Q: The target is 8-oxo-dGTP diphosphatase from Bacillota: MTQVVAALIWNKTRLMICQRPKNKARGLLWEFVGGKVEPGETKPQALIRECREELAITVCVGEQFMETTHSYPDMTIHLTLFSCTIKEGTPKLLEHNDLRWITPEEITGFSFCPADQPILKRIMEENKK

The starting antibody Fv, with VH and VL each numbered sequentially, is: VH: QVQLQESGPGLVKPSETLSLTCTVSGFSISDYEVHWVRQAPGKGLEWLGVILPVGLPNYNTPFTSRLTISVDTSKNQFSLKLSSVTAADTAVYYCARADGNALDHWGQGTLVTVSS VL: EIVLTQSPDFQSVTPKEKVTITCRASQSVGLGLHWYQQKPDQSPKLLIKHADELMSGIPSRFSGSGSGTDFTLTINSLEAEDAATYYCQQGNIAPWTFGQGTKLEIK

Predicted starting complex, target first:
């Protein structure tokens, strides 16, 4: 089971979503920026490294928002999502095909990775009155 | 093997509800979206909508008031209901699996004719 | 809504010739543009995904190119079995949309 971390990054009422590159598994599906935890890293350390590598930003890692487990045909992942803020930098598409800032109401207009579905449901529930 | 099969009545009276089922096999419905597309005779392809694996629908704008898409995960079945049909709803109806944001496997389609 | 406009709508072509079909998007779709072939009384078949990725089992005479708003499907050395209607499609943002179609016939 692979440990994966991802960032829920807010700018006011909009959250950041990223589109996977076409050449990877689940290509062109949308996700939250992140990646695999490497040996010797804590989850926050892995997330800071991934945001630097993929978007050229430095994040402050806040509280855990949610964790979930998902089995893909090629792997089983344990995904931990943290609330984050951008400390430094402006996002650059170093690996992702596209990046968008969306409101929670806009979520259903995008096709997300299967593992993210429970997270999407919680985001929408917490931001609907 | 990935398979999708549409089924339902081929004839529906105007003002009634069109109801179709898509039965799928060969893949996990938690991993792939299944979309509905239709094609009027001699016309192009029209996207109707999708239901996400967690049960959240998205419908094409003209259909938001008349369309319901649902899923029964225990039966590997998707359902489409289109209320208040007219002759303009006569079409071949397809269900199709998305891989990423392309439709890589399609059902055979089922013709639904709206006629009084 | 992202509108996809194909050109031409119809083309009558001689076997062995090169055919080019274009698709223009009203907004950028990056590489998220896909091509389908549909023969009479059949379901659409995915030929190319992600602008240029040929699907398994599709003849190598088919190729795709482009990014952003301008895309091309090319058939090198057309064969009689390629007589069909061709559609481009995007699923980058809902609603998913298709081009109006390009019908190819053999002379």
């Amino acid at each position: 089971m692979t440990q994966v971390v991802a960032a829920l990054i807010w700018n006011k009422t909009r959250l950041m979503i990223c589109q996977r590159p076409k050449n990877k598994a689940r290509g062109l599906l949308w996700e939250f920026v992140g990646g695999k935890v490497e040996p010797g890293e804590t989850k926050p350390q892995a997330l800071i490294r991934e945001c630097r590598e993929e978007l050229a930003i430095t994040v402050c890692v806040g509280e855990q928002f949610m964790e979930t487990t998902h089995s893909y045909p090629d792997m089983t992942i344990h995904l931990t999502l943290f609330s984050c803020t951008i400390k430094e930098g402006t996002p650059k598409l170093l690996e992702h095909n596209d990046l968008r800032w969306i409101t929670p109401e806009e979520i259903t207009g995008f096709s997300f990775c299967p593992a993210d579905q429970p997270i999407l449901k919680r985001i929408m529930e917490e931001n609907k009155k | 093997q990935v398979q999708l099969q549409e089924s339902g009545p081929g004839l529906v009276k105007p003002s009634e509800t069109l109801s179709l089922t898509c039965t799928v096999s060969g893949f996990s419905i938690s991993d792939y979206e299944v979309h509905w597309v239709r094609q009027a005779p001699g016309k192009g392809l029209e996207w109707l909508g999708v239901i996400l694996p967690v049960g959240l629908p998205n419908y094409n704008t003209p259909f938001t008031s008349r369309l319901t898409i649902s899923v029964d995960t225990s039966k590997n079945q998707f359902s489409l209901k289109l209320s208040s049909v007219t002759a303009a709803d006569t079409a071949v109806y397809y269900c199709a699996r998305a891989d990423g944001n392309a439709l890589d496997h399609w059902g055979q389609g089922t013709l639904v004719t709206v006629s009084s | 809504e992202i509108v996809l406009t194909q050109s031409p709508d119809f083309q009558s072509v001689t076997p062995k010739e090169k055919v080019t079909i274009t698709c223009r998007a009203s907004q950028s779709v990056g590489l998220g543009l896909h091509w389908y072939q549909q023969k009479p009384d059949q379901s659409p078949k995915l030929l190319i995904k992600h602008a240029d990725e040929l699907m398994s089992g599709i003849p190598s005479r088919f190729s795709g190119s482009g990014s952003g708003t301008d895309f091309t499907l090319t058939i090198n050395s057309l064969e009689a079995e390629d007589a069909a209607t061709y559609y481009c499609q995007q699923g980058n943002i809902a609603p998913w949309t298709f081009g109006q179609g390009t019908k190819l016939e053999i002379k």

A: All structures and outcomes here are computed predictions, with no binding measurements behind them.

Q: The first variant combines VH leucine 52 to serine, VH proline 53 to threonine and VL glutamate 53 to tyrosine. Pro53 rests against target Gln117, which Leu52 grazes, and Glu53 just reaches target Lys22. What is the expected affinity change?

A: A decrease, so the starting design remains the template. The variant has no reliable modelled placement, so contacts cannot explain the loss.

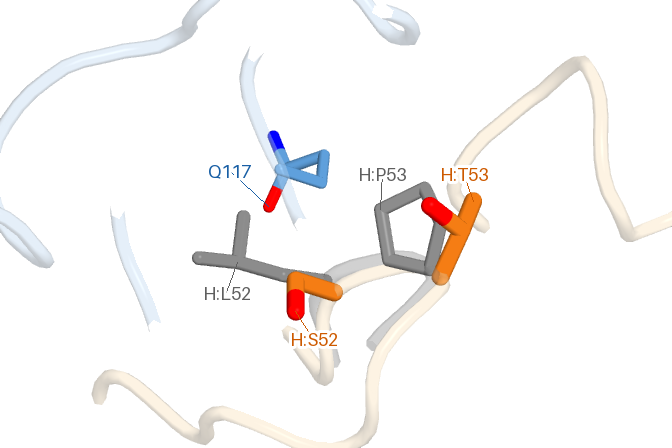
VH proline 53 to threonine and leucine 52 to serine near target Gln117, with old side chains gray, new ones orange and target residues blue. The close-ups each come from a single predicted structure, whose polar contacts are dashed; the description keeps to bonds found in a majority of the models.

Q: VH Asp31 hydrogen-bonds to target His70. Does aspartate 31 to tyrosine reduce affinity?

A: Yes, predicted affinity decreases. The new contacts are uncertain, but a bulky ring may be a poor substitute for a short carboxylate beside that histidine.

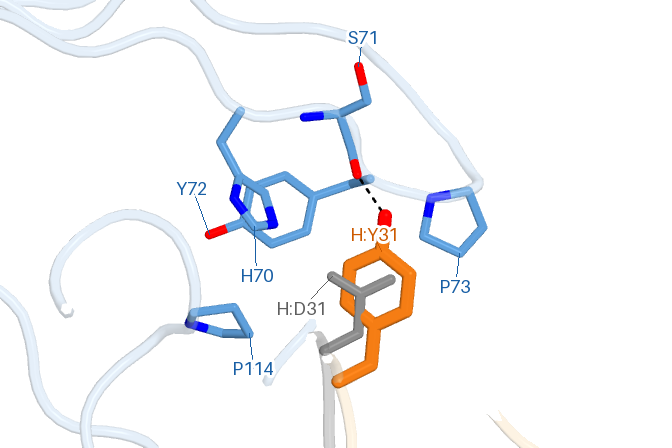
VH aspartate 31 to tyrosine, with target His70, Ser71 and Tyr72.

Q: VH Val54 lies against target Gln117, and VH Pro57 brushes target Thr108. Is valine 54 to tyrosine with proline 57 to asparagine favourable for binding?

A: No, it is predicted to be unfavourable, and no dependable arrangement emerges. Tyrosine might crowd the target helix, though the two edits cannot be separated.

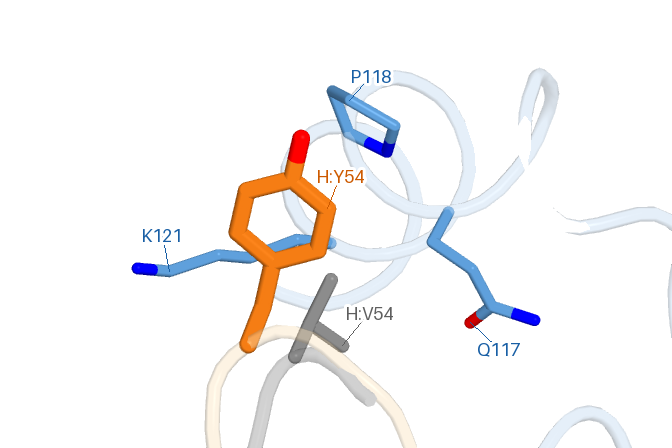
VH valine 54 to tyrosine, with target Gln117, Pro118 and Lys121.

Q: VH Asn101 lightly touches target Gln19 and Leu28. VL His50 contacts target Lys22 and Leu28, and its backbone hydrogen-bonds to that lysine. Do asparagine 101 to aspartate and histidine 50 to asparagine make a weaker binder?

A: Yes, a weaker one in the prediction, with its position on the target unresolved. Losing the ring or placing a charge near target Leu28 could each be costly.

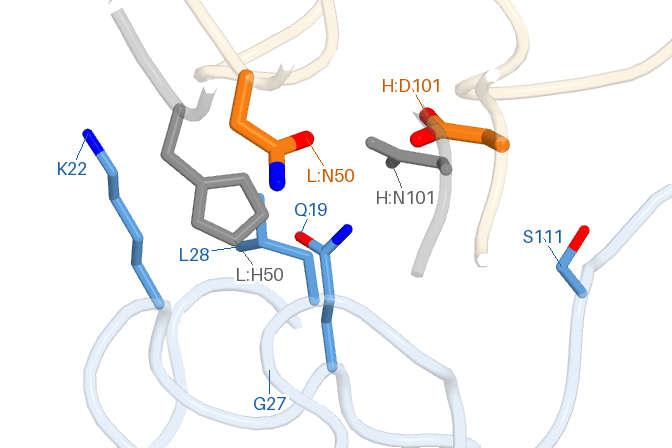
VL histidine 50 to asparagine and VH asparagine 101 to aspartate, with target Gln19, Lys22 and Leu28.

Q: VH Leu52 grazes target Gln117, and VH Gly100 scarcely reaches target Gly27 and Leu29. Does leucine 52 to phenylalanine with glycine 100 to glutamate help or hurt?

A: It helps predicted binding greatly, and this variant becomes the template. Phe52 settles against target Thr108, while Glu100 lies along target Arg26 and hydrogen-bonds to the backbone of Arg26 and Gly27. VH Asn58 gains a hydrogen bond to target Thr108 and VH Asn101 one to the target Leu28 backbone, although VL His50 loses its bond to target Lys22.

The larger side chains probably span gaps, with the carboxylate suiting the loop's backbone amides. Neither edit can be credited alone.

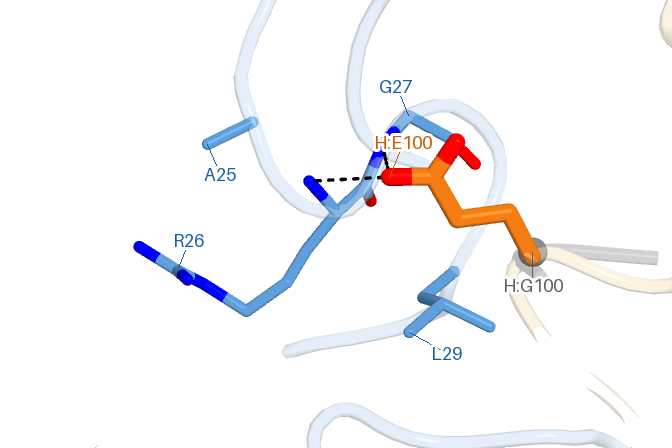
VH glycine 100 to glutamate, with target Arg26, Gly27 and Leu29.

Q: VH Pro53 rests against target Gln117. What affinity change is expected from proline 53 to serine?

A: None to speak of, and the template keeps proline. Serine only skims the glutamine, which suggests that this packing contributes little.

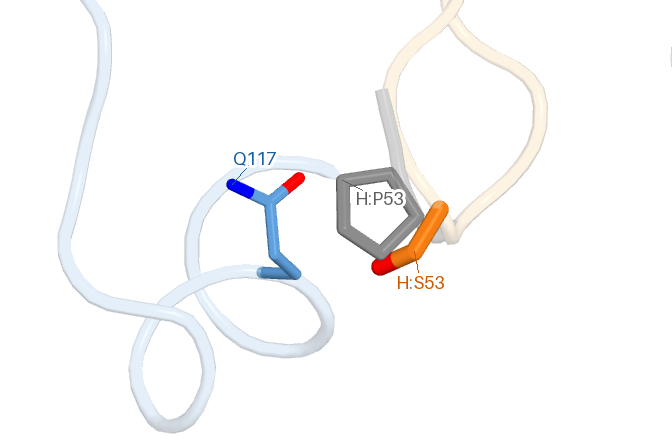
VH proline 53 to serine, with target Gln117.

Q: VH Asp31 and VL Asn92 hydrogen-bond to target His70 and Gln19 respectively, and VL Ile93 leans on target Phe110. Do aspartate 31 to histidine, asparagine 92 to valine and isoleucine 93 to tyrosine together reduce affinity?

A: Yes, predicted affinity falls sharply. The modelled complex is too uncertain to show why. Valine cannot form side-chain hydrogen bonds and the new rings may fit poorly, but no single cause is isolated.

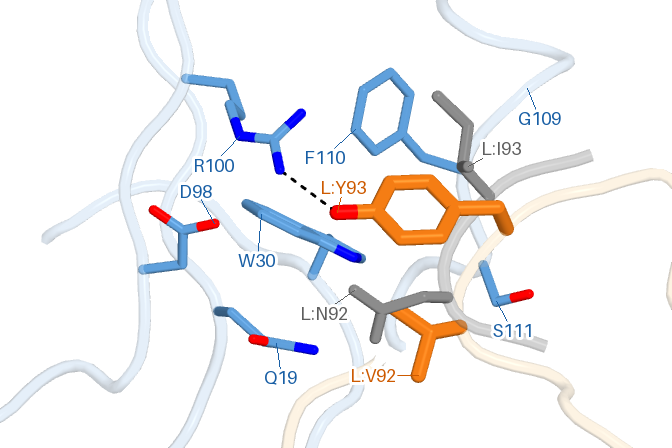
VL isoleucine 93 to tyrosine and asparagine 92 to valine, with target Gln19, Trp30 and Phe110.

Q: VH Pro57 only brushes target Thr108. Is proline 57 to threonine favourable for binding?

A: Yes, it is computed to be favourable and joins the template. Threonine itself still hardly touches the target, but neighbouring VH Leu56 gains packing against target Thr108 and Leu120. Releasing proline's backbone constraint may let that leucine sit better.

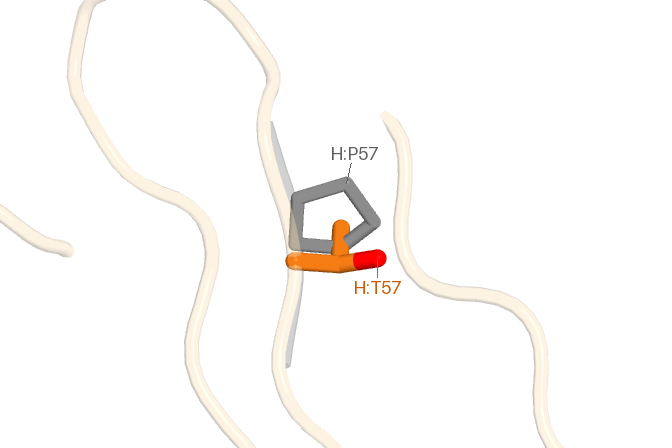
VH proline 57 to threonine, with no target residue near enough to be drawn.

Q: VH Phe52 sits against target Thr108. Does phenylalanine 52 to tyrosine make a weaker binder?

A: Not weaker, just about equivalent in the prediction, so phenylalanine stays. Tyrosine keeps the packing and hydrogen-bonds to the target backbone at Thr108 and Phe110, and the VL Asn92 backbone gains a bond to target Trp30. However, VH Asp31 loses its bond to target His70, and VH Glu33 its packing against target Ser111. The gains and losses may cancel.

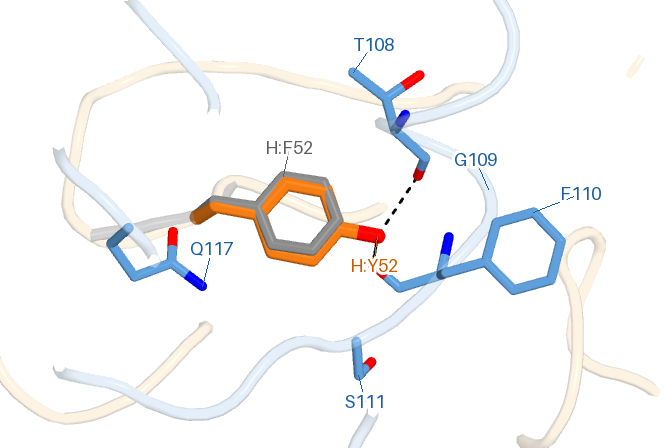
VH phenylalanine 52 to tyrosine, with target Thr108, Phe110 and Ser111.

Q: In VH, Glu33 hydrogen-bonds to target Ser111, Pro53 contacts target Gln117, and Asn58 bonds to both backbone and side chain of target Thr108. Does combining glutamate 33 to tyrosine, proline 53 to serine and asparagine 58 to serine help or hurt?

A: It hurts predicted binding. Tyr33 trades target Ser111 for a bond to the Phe112 backbone and packing against Gln117. Ser53 makes no lasting contact, and Ser58 keeps its packing but only the backbone bond. VH Phe52 and Leu56 leave target Thr108 for Gln117 and Lys121 respectively. Since Ser53 alone is about neutral in an earlier template, the other two edits are likelier causes.

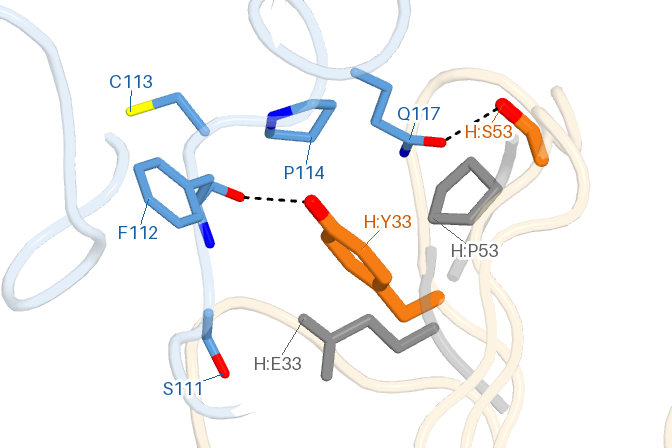
VH glutamate 33 to tyrosine and proline 53 to serine, with target Ser111, Phe112 and Gln117.

Q: VH Leu56 nestles among target Thr108, Leu120 and Met124, while VH Asn58 hydrogen-bonds to that threonine. What is the expected affinity change for leucine 56 to histidine with asparagine 58 to glycine?

A: A large decrease. His56 touches target Lys121 and Met124, and Gly58 has no stable contact. The polar ring probably suits this largely hydrophobic patch less well, and glycine has no side chain to replace the amide's bonds.

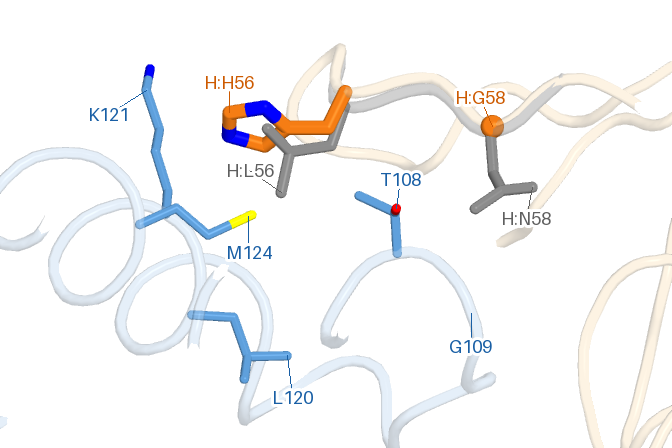
VH leucine 56 to histidine and asparagine 58 to glycine, with target Thr108, Leu120, Lys121 and Met124.

Q: VH Val54 contacts target Gln117 and Lys121, VH Asn101 bonds to the target Leu28 backbone, and VL Glu53 has no consistent partner. Do valine 54 to serine, asparagine 101 to glutamine and glutamate 53 to aspartate reduce affinity?

A: No, predicted affinity increases, and all three enter the template. Ser54 stays against target Gln117 and hydrogen-bonds to it through its own backbone. Gln101 keeps the bond to target Leu28 and adds packing, plausibly through its extra methylene. Asp53 forms a salt bridge with target Lys22, perhaps because the shorter chain positions its charge better. Their separate contributions are unknown.

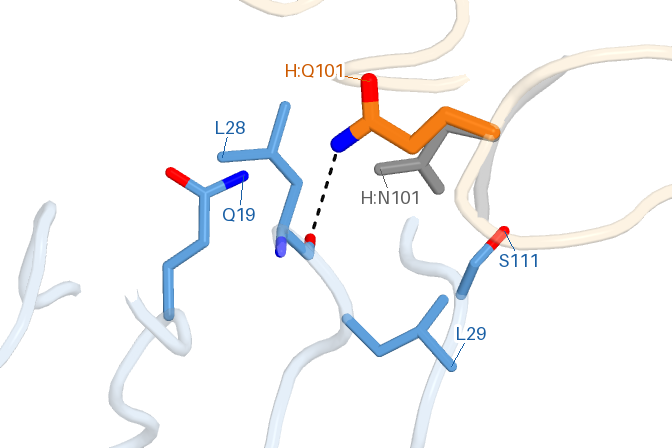
VH asparagine 101 to glutamine, with target Gln19, Leu28 and Leu29.

Q: VH Glu33 bonds to target Ser111, VH Glu100 to the target backbone at Arg26 and Gly27, and VL Ala94 backbone to backbone with target Gly109. Are glutamate 33 to aspartate, glutamate 100 to lysine and alanine 94 to tyrosine favourable together?

A: No, they are predicted to be strongly unfavourable. Asp33 hardly reaches target Ser111, and Lys100 lies against target Arg26 and Leu29 without the backbone bonds. VH Asn58 also loses a bond to target Thr108. Tyr94 keeps its backbone bond and adds contacts with target Phe110 and Ser111, but these apparently cannot offset shortening one acid and reversing the other's charge.

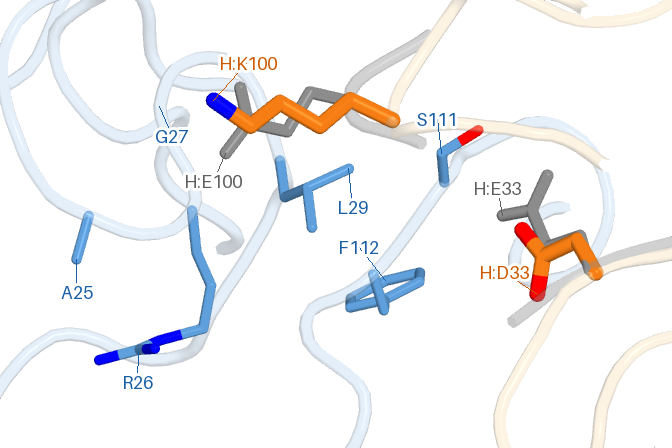
VH glutamate 100 to lysine and glutamate 33 to aspartate, with target Arg26, Gly27, Leu29 and Ser111.

Q: VL His50 rests on target Gly27 and Leu28, and VL Asp53 pairs with target Lys22. Does histidine 50 to tryptophan with aspartate 53 to alanine help or hurt?

A: It hurts predicted binding badly. Trp50 contacts target Lys22 and Leu28, and its backbone bonds to that lysine, but Ala53 loses touch with the target. The missing salt bridge is a plausible cause, though tryptophan's bulk may contribute.

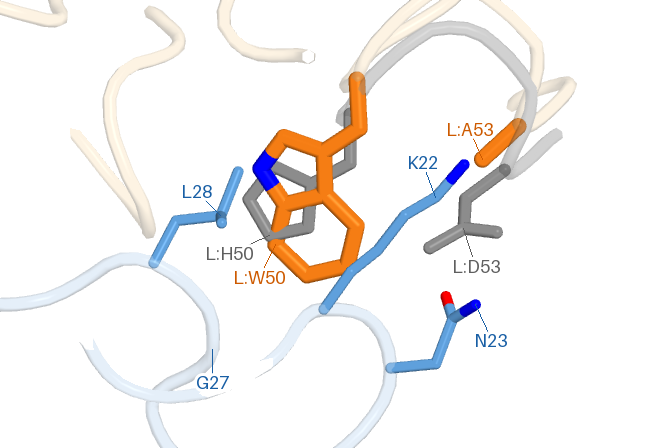
VL histidine 50 to tryptophan and aspartate 53 to alanine, with target Lys22, Gly27 and Leu28.

Q: Which variant ranks best overall?

A: The template carrying VH Phe52, Ser54, Thr57, Glu100 and Gln101 with VL Asp53. It is predicted to bind far better than the start, and its interface is modelled with confidence.

Its sequence is: VH: QVQLQESGPGLVKPSETLSLTCTVSGFSISDYEVHWVRQAPGKGLEWLGVIFPSGLTNYNTPFTSRLTISVDTSKNQFSLKLSSVTAADTAVYYCARADEQALDHWGQGTLVTVSS VL: EIVLTQSPDFQSVTPKEKVTITCRASQSVGLGLHWYQQKPDQSPKLLIKHADDLMSGIPSRFSGSGSGTDFTLTINSLEAEDAATYYCQQGNIAPWTFGQGTKLEIK

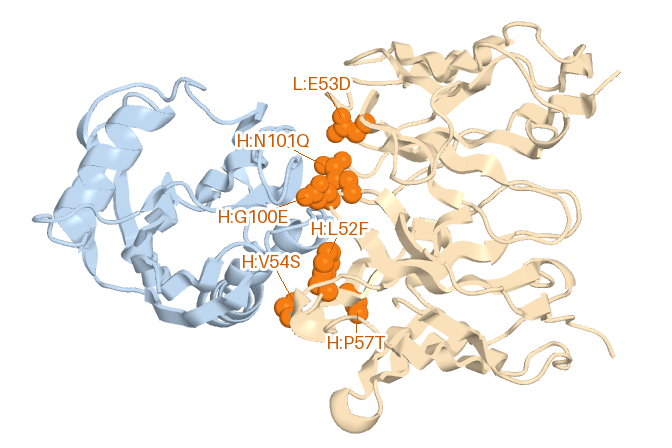
The whole final complex, with the target pale blue, the binder pale orange and side chains that differ from the start as orange spheres.

Q: What does this target want from a binder?

A: Along the target loop around Lys22 and Arg26, the predictions favour acids: VL Asp52 and Asp53 for the lysine, and VH Glu100 for the backbone. Beside them, VH Gln101 and VL His50 cover target Leu28.

Around target Thr108, they favour an aromatic ring at VH 52, an amide at VH 58, and a leucine at VH 56 that also reaches target Leu120 and Met124, with threonine following it. A small side chain at VH 54 appears to suit target Gln117. VH Asp31, VH Glu33 and VL Asn92 supply hydrogen bonds to target His70, Ser111 and Gln19 respectively, while nonpolar VL Ile93 and Ala94 meet target Phe110 and Gly109.

The predictions disfavour rings at VH 31, tyrosine at VH 54, replacing VH Glu33, Leu56, Asn58 or VL His50, a positive charge at VH 100, and removing the acid at VL 53. Most of these preferences come from combined edits, so each is an inference about its position.